# Substitutions in a minibinder against a SnoaL-like protein

An aspartate in a loop, next to a strand histidine, marked one end of the binding site on the target, a SnoaL-like domain-containing protein from Actinomycetes. Beside it ran the target's first helix. Nothing was measured in a lab: every structure was predicted, and every effect was judged from the modelled interface.

Target sequence: MTTSEIATVLAWHDALNERDLDTLIQVSSGDIEFGDANGAGQGHAALREWASSLATTAAVPGRMYVRDGVVVAEEEDGKAAAFRVVHDHVTSVFRHDDLASALAATELGEEDVAG

Starting minibinder, 94 residues: PSLEDFLEFLRVLLRDYADKFTPVAVAIIRANIRRMERHRAEYENPGSSYAKIKGAIAAIVKKHSAGSPEAREVLDGMDDGEGFRRALERLRRQ

Predicted structure:
Amino acid sequence: MTTSEIATVLAWHDALNERDLDTLIQVSSGDIEFGDANGAGQGHAALREWASSLATTAAVPGRMYVRDGVVVAEEEDGKAAAFRVVHDHVTSVFRHDDLASALAATELGEEDVAG
Amino acid sequence: PSLEDFLEFLRVLLRDYADKFTPVAVAIIRANIRRMERHRAEYENPGSSYAKIKGAIAAIVKKHSAGSPEAREVLDGMDDGEGFRRALERLRRQ
Repeated sequence: MTTSEIATVLAWHDALNERDLDTLIQVSSGDIEFGDANGAGQGHAALREWASSLATTAAVPGRMYVRDGVVVAEEEDGKAAAFRVVHDHVTSVFRHDDLASALAATELGEEDVAG
Repeated sequence: PSLEDFLEFLRVLLRDYADKFTPVAVAIIRANIRRMERHRAEYENPGSSYAKIKGAIAAIVKKHSAGSPEAREVLDGMDDGEGFRRALERLRRQ
């Protein structure tokens, strides 16, 4: 029922990996919050700067977990990213050093695996 | 439907029906077409996440296709390959 968020997250992830910053901004809310353990930013201008500086990870995310507009996507090397999607826009993304941290922070679990 | 049939459906939507979708929906659909084309071999494997990804994209289309009963008919056939192809052919003739 709530699987449309996966398409949004996949578009966001692809835009980041391909350095398609216009698409990245298009699928991000104007007040998007983003970050990791080292720091955070907010808004389209900061997102462009952050995205321009990143080495990206897997072209196709691994296992994905979805509930109520929240998506956790596995990345390379055991890492994961947690997303919130509202009205087809990503409103937050937080990168975690491991999947367990992302799942704990979002209260998602194995029952929420997509697919 | 097969990956190629589903891609053709999405291409027809963007080519002929883009004005029925919000800009963000068009961006999501376009990006996912390019993703599936770029990684076609991964999505053709049995056991891939293709079925879930297909459903996710279909949900975006369904959410934004209120003015196109033809697009809805194709979506209603997602589990019936012959029904999907017939509905897609009708959509192309519009």

Binder helix 2 lay across target Ala7, Leu10 and Ala11 and reached the acidic Asp14 and Glu18. Binder helix 3 followed target Thr3, Ser4 and Ile6 toward that loop aspartate, Asp88. Every substitution was made in the binder, and each trial was built on and compared with the incumbent, the best design so far.

## Helix 3 and the start of the target's first helix

Trial 1 made Ile60Arg in helix 3, where the isoleucine had rested against target Ser4. Predicted affinity decreased sharply, and the starting design stayed. Arg60 formed a salt bridge with target Asp88, but binder Lys63 lost its own, and binder Ala56 and Ala59 came off target Ala7 and Ser4. The arginine probably competed for an acid that already had a partner while loosening the nearby packing.

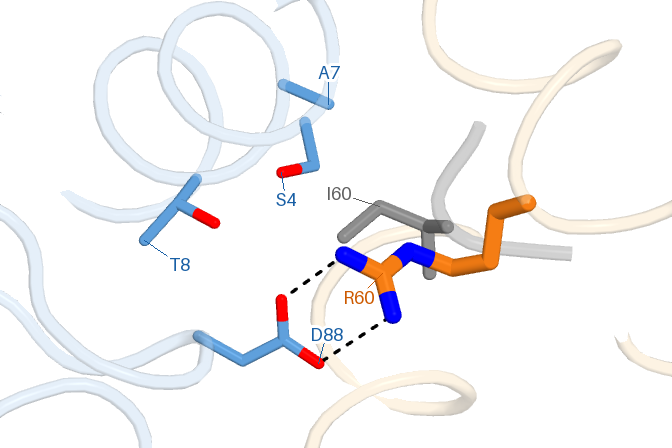
Ile60Arg near target Ser4, Ala7, Thr8 and Asp88, with the old side chain gray, the new one orange and target residues blue. Each close-up shows one of several predicted models, with close polar atoms joined by dashes; the description keeps to bonds found in a majority of the models.

Trial 2 tested Ile53Gln, at a helix 3 position in contact with target Leu10. The calculation favored it, and it became the incumbent. Gln53 still met Leu10, while binder Lys52 lost contact with target Ala114. The contacts did not explain the gain, though glutamine may suit a partly exposed position by packing with its methylenes and presenting a polar tip.

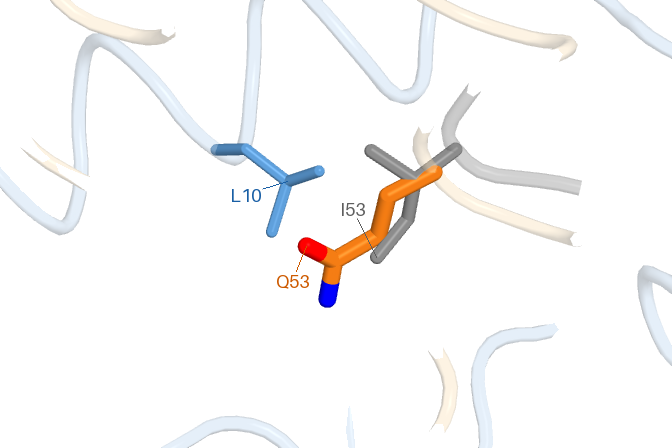
Ile53Gln beside target Leu10.

In trial 3, Ala59Leu enlarged a side chain that sat against target Ser4. Predicted affinity was essentially unchanged, so alanine stayed. Leu59 also reached target Thr3, and binder Lys63 gained a hydrogen bond to Ser4. Extra contact near the target's exposed chain end apparently counted for little.

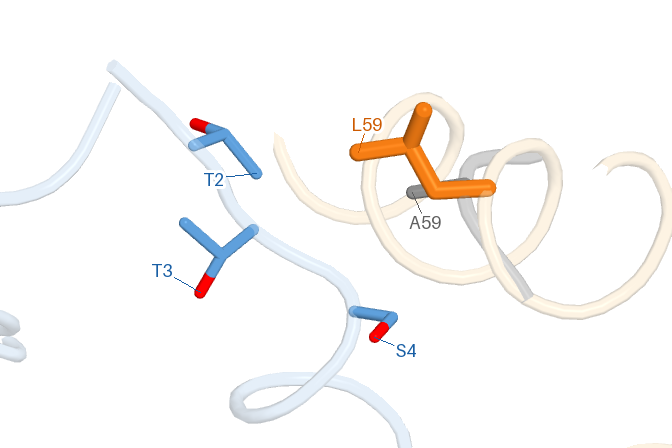
Ala59Leu with target Thr2, Thr3 and Ser4.

## Both helices around target Ala7

Trial 4 combined Ala27Tyr in helix 2 with Ile60Phe in helix 3, whose old residues had touched target Gln26 and Ser4, respectively. The pair was predicted to boost binding, and both were carried forward. Tyr27 added target Thr23, Phe60 spread over target Ser4, Ala7 and Asp88, and binder Ile28 gained target Val27, although binder Ala56 left Ala7. Either ring could have improved the fit, and this trial alone could not separate them.

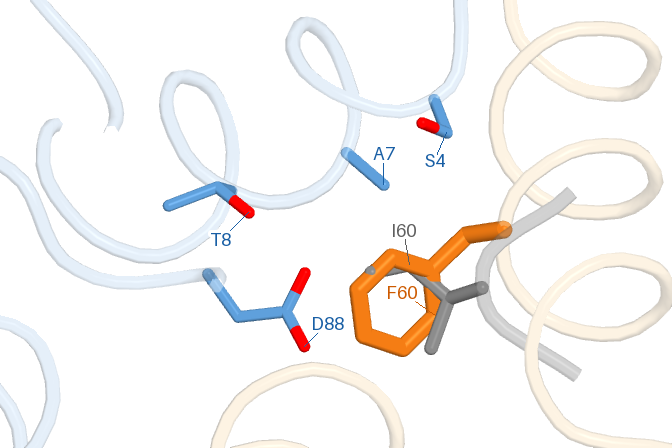
Ile60Phe among target Ser4, Ala7, Thr8 and Asp88.

Trial 5 introduced Asn32Phe in helix 2, where the asparagine had hydrogen-bonded to the backbone of target Ala7. It was strongly disfavored by the calculation and was dropped. Phe32 lay against target Ala7 and Leu10 without that bond, and binder Ile28 lost contact with target Asp88. A bulky ring was probably a poor exchange for a compact amide where the helices ran close together.

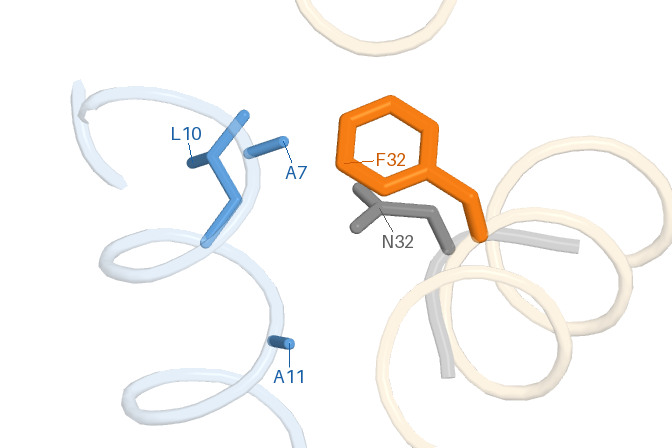
Asn32Phe against target Ala7, Leu10 and Ala11.

## Helix 3 and the loops at either end

Trial 6 placed Ser68Ile in a binder loop, where the serine had no lasting contact with the target. Predicted affinity increased, making this the new incumbent. Ile68 had no lasting contact either. Elsewhere, binder Ser49 gained target Gly62 and binder His39 lost target Val60. An indirect shift in the pose was possible, but the contacts gave no clear explanation.

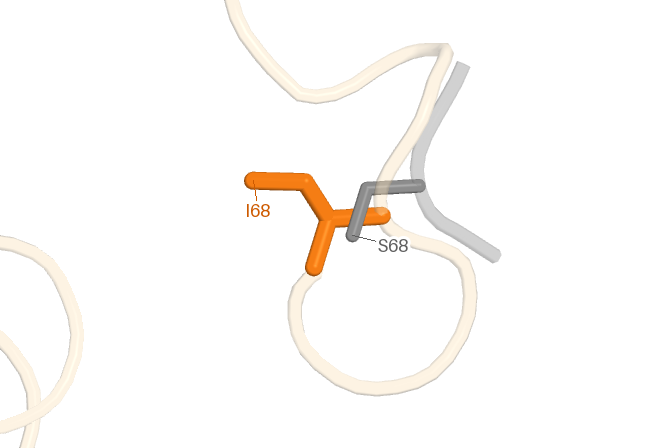
Ser68Ile, with no target residue near enough to be drawn.

Trial 7 made Gly55Ala at a helix 3 position that only grazed target Thr3. The calculation was indifferent, and glycine remained. Ala55 was just as marginal to the interface, and binder Ser49 lost its contact with target Gly62. Alanine generally suits helices better than glycine, but no such benefit showed here.

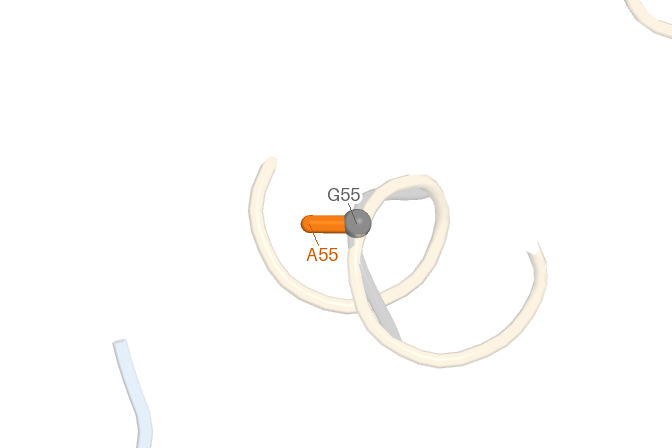
Gly55Ala, with no target residue within drawing distance.

Trial 8 tried Ser49Pro early in helix 3, where the serine leaned on Gly62 in a target loop. Predicted affinity held level, and the incumbent stood. Pro49 kept the same contact, plausibly because the first turn of a helix can accommodate proline.

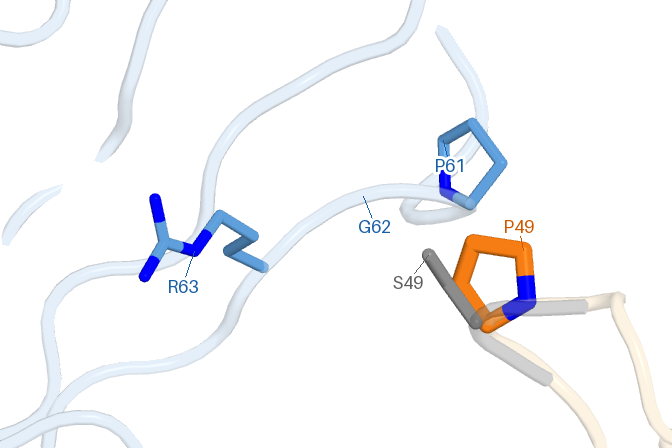
Ser49Pro facing target Pro61, Gly62 and Arg63.

In trial 9, Ser49Ala removed the hydroxyl from that same neighbor of target Gly62. This was expected neither to enhance nor to reduce affinity, and it was not kept. Ala49 still touched Gly62, suggesting that the hydroxyl contributed little.

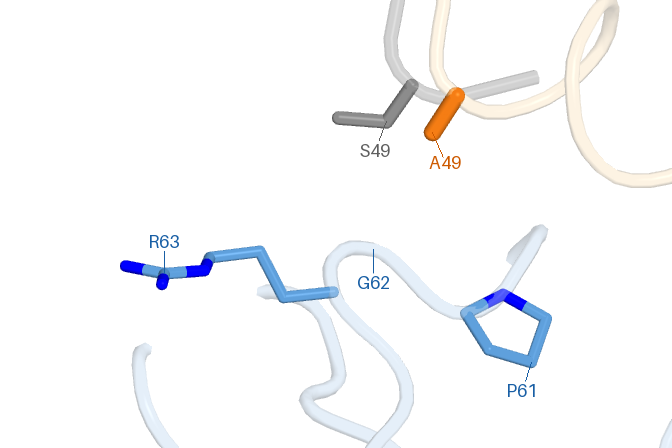
Ser49Ala next to target Pro61, Gly62 and Arg63.

## The flank near target Gln26 and Val27

Trial 10 paired Val24Met with Ala56Thr. The valine in helix 2 had contacted target Val27 and His89, and the alanine in helix 3 target Thr3 and Ile6. Together they were predicted to diminish binding greatly, and both were discarded. Met24 extended to target Gln26 and Asp88, Thr56 traded target Thr3 for Thr2, and binder Ala59 lost target Ser4. The longer methionine or the branched threonine may have displaced the helices, but neither was tested alone.

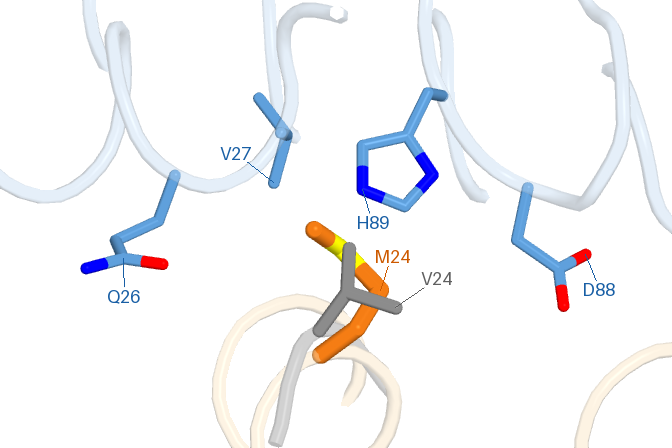
Val24Met among target Gln26, Val27, Asp88 and His89.

Trial 11 combined Tyr27Ala, removing the ring that lay on target Thr23 and Gln26, with Ser49Pro beside target Gly62. Predicted affinity stayed about the same, so the incumbent kept Tyr27 and Ser49. Ala27 retained only Gln26, Pro49 retained Gly62, and the backbone of binder Pro23 gained a hydrogen bond to Gln26. Since Ser49Pro alone had been neutral, the tyrosine appeared dispensable, pointing to Phe60 as the likelier source of the gain in trial 4.

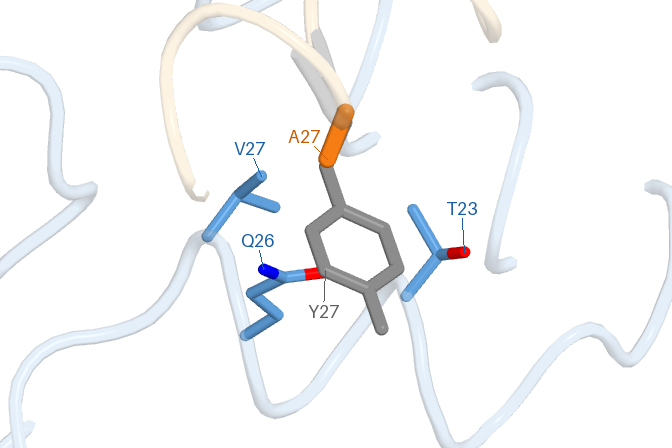
Tyr27Ala beside target Thr23, Gln26 and Val27.

Trial 12, Tyr27Phe, took only the hydroxyl from the ring over target Thr23 and Gln26. The calculation showed no real preference, and tyrosine stayed. Phe27 kept both contacts, while binder Ser49 and Gln53 gained hydrogen bonds to the backbones of target Pro61 and Val60. Position 27 again seemed permissive.

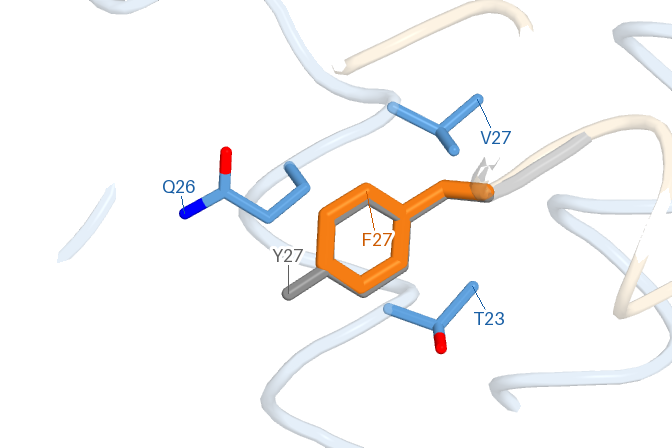
Tyr27Phe over target Thr23, Gln26 and Val27.

## Along helix 2, from target His89 to the acidic patch

Trial 13 joined Asn32Lys with Gln53Phe, replacing the amide bonded to the backbone of target Ala7 and the glutamine against target Leu10. The pair was heavily disfavored by the calculation and was rejected. The binder could no longer be placed reliably, so no new contacts could be read. Loss of the Asn32 hydrogen bond would fit trial 5, but Phe53 might also have contributed.

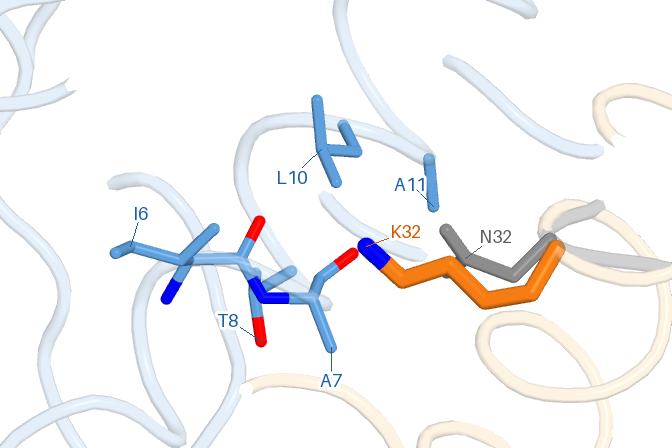
Asn32Lys laid onto the earlier design's pose, near target Ile6, Ala7, Thr8, Leu10 and Ala11.

In trial 14, Val24Ala trimmed the side chain touching target Val27 and His89. There was no appreciable change in predicted affinity, and valine was retained. Ala24 touched only His89, so the contact with Val27 was probably not essential.

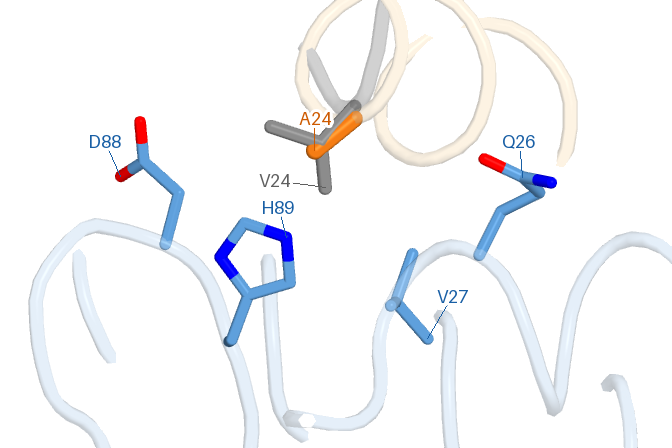
Val24Ala with target Gln26, Val27, Asp88 and His89.

Trial 15 made Arg38Val, where the arginine had formed salt bridges with target Asp14 and Glu18. The substitution was expected to reduce affinity and was set aside. Val38 made no persistent contact with the target. Binder Arg35 picked up a salt bridge to Asp14, but this apparently could not replace a long, positive side chain spanning both acids.

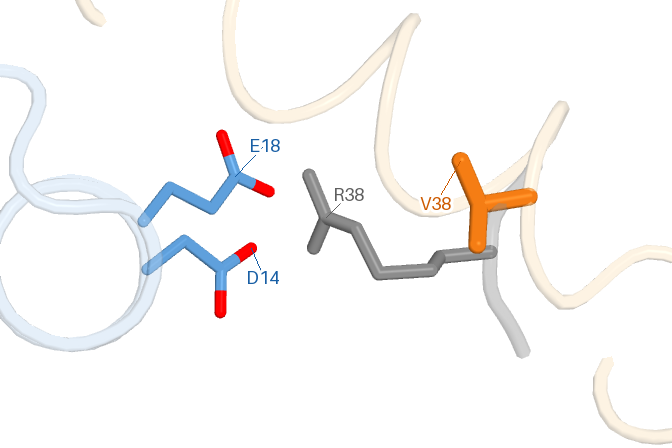
Arg38Val opposite target Asp14 and Glu18.

Trial 16 tested Ile28Tyr, at a residue surrounded by target Ala7, Thr8, Ala11, Val27 and Asp88. Predicted affinity decreased steeply, and isoleucine stayed. The prediction gave no dependable arrangement of the complex. Most likely, a hollow that fitted isoleucine had no room for a long aromatic side chain with a polar tip.

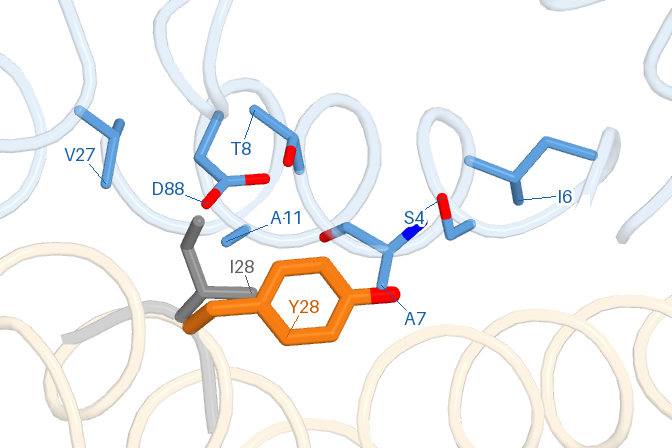
Ile28Tyr laid onto the earlier design's pose, among target residues including Ala7, Thr8, Ala11, Val27 and Asp88.

## The early turns of helix 3

Trial 17 brought together Gln53Asn, at the contact with target Leu10, and Ala56Val, at the contact with target Thr3 and Ile6. The pair was predicted to diminish binding and was not carried forward. Asn53 still met Leu10, Val56 and binder Ile57 gained target Ala7, and binder Ala59 lost target Ser4. As in trial 10, position 56 held a beta-branched residue, which tends to sit poorly in a helix, but the shorter amide at position 53 could equally have been responsible.

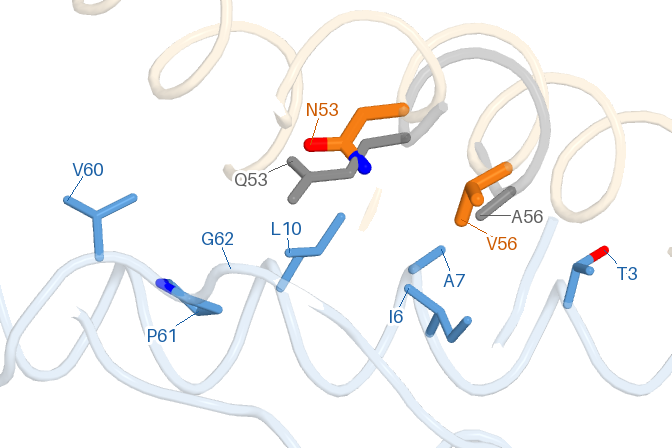
Ala56Val and Gln53Asn with target Thr3, Ile6, Ala7, Leu10 and the loop from Val60 to Gly62.

Trial 18 put Ser49Asn at the contact with target Gly62. It was neutral in the calculation, and serine remained. Asn49 touched Gly62 just as serine, proline and alanine had, so this contact seemed to ask little of the side chain.

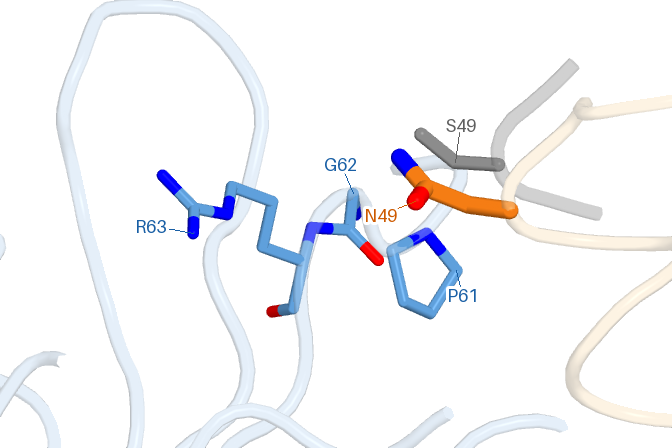
Ser49Asn beside target Pro61, Gly62 and Arg63.

Trial 19 combined Glu8Asp, at a helix 1 position with no sustained target contact, and Ala56Asp, where the alanine met target Thr3 and Ile6. Predicted affinity was about equal to the incumbent's, and neither was adopted. Asp8 stayed out of the interface. Asp56 hydrogen-bonded to the backbone of Thr3 and kept Ile6, while binder Ala59 lost target Ser4. The new bond may have offset that loss, and size at position 56 seemed unlikely to explain trials 10 and 17 by itself.

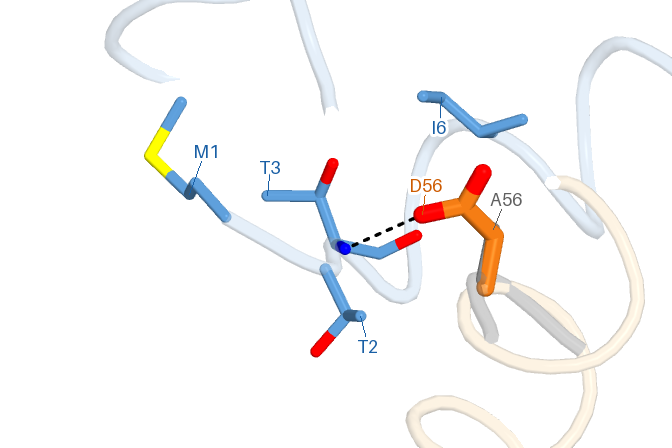
Ala56Asp near target Met1, Thr2, Thr3 and Ile6.

## The whole interface

The best design overall was the incumbent from trial 6, carrying Ala27Tyr, Ile53Gln, Ile60Phe and Ser68Ile. The calculation favored it over the start by a wide margin and placed its interface with confidence.

Final sequence: PSLEDFLEFLRVLLRDYADKFTPVAVYIIRANIRRMERHRAEYENPGSSYAKQKGAIAAFVKKHSAGIPEAREVLDGMDDGEGFRRALERLRRQ

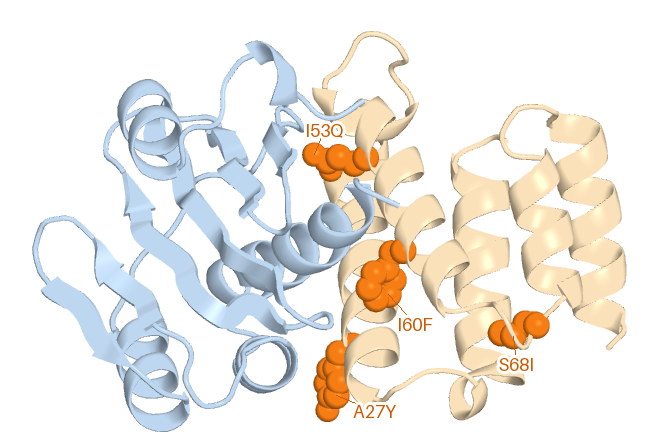
The final complex, with the target pale blue, the binder pale orange and the side chains that differ from the start as orange spheres.

On binder helix 2, the predictions favored a compact aliphatic residue, Ile28, in the hollow around target Ala7, Ala11 and Val27, and a small amide, Asn32, bonded to the backbone of Ala7. They also favored a long, positive side chain, Arg38, at target Asp14 and Glu18. Binder Arg34 made a further salt bridge to target Asp20, though it was never varied.

On binder helix 3, they favored glutamine over isoleucine at position 53, against target Leu10, and most likely an aromatic ring at position 60, across target Ser4, Ala7 and Asp88. That left binder Lys63 and His64 to supply the polar contacts with Asp88. Isoleucine at loop position 68 was favored for reasons the contacts did not reveal. Binder positions 27, 49, 55 and 59 accepted the alternatives tried, and position 24 tolerated alanine.

The predictions argued against tyrosine at binder position 28, replacing the amide at 32, arginine at 60 and removing the charge at 38. Beta-branched residues at 56 were suspect, as were methionine at 24 and phenylalanine or asparagine at 53, but all were seen only in paired substitutions. Added contacts alone did not reliably raise predicted affinity, and the favored designs fitted closely against the target's first helix while keeping the existing polar pairings intact.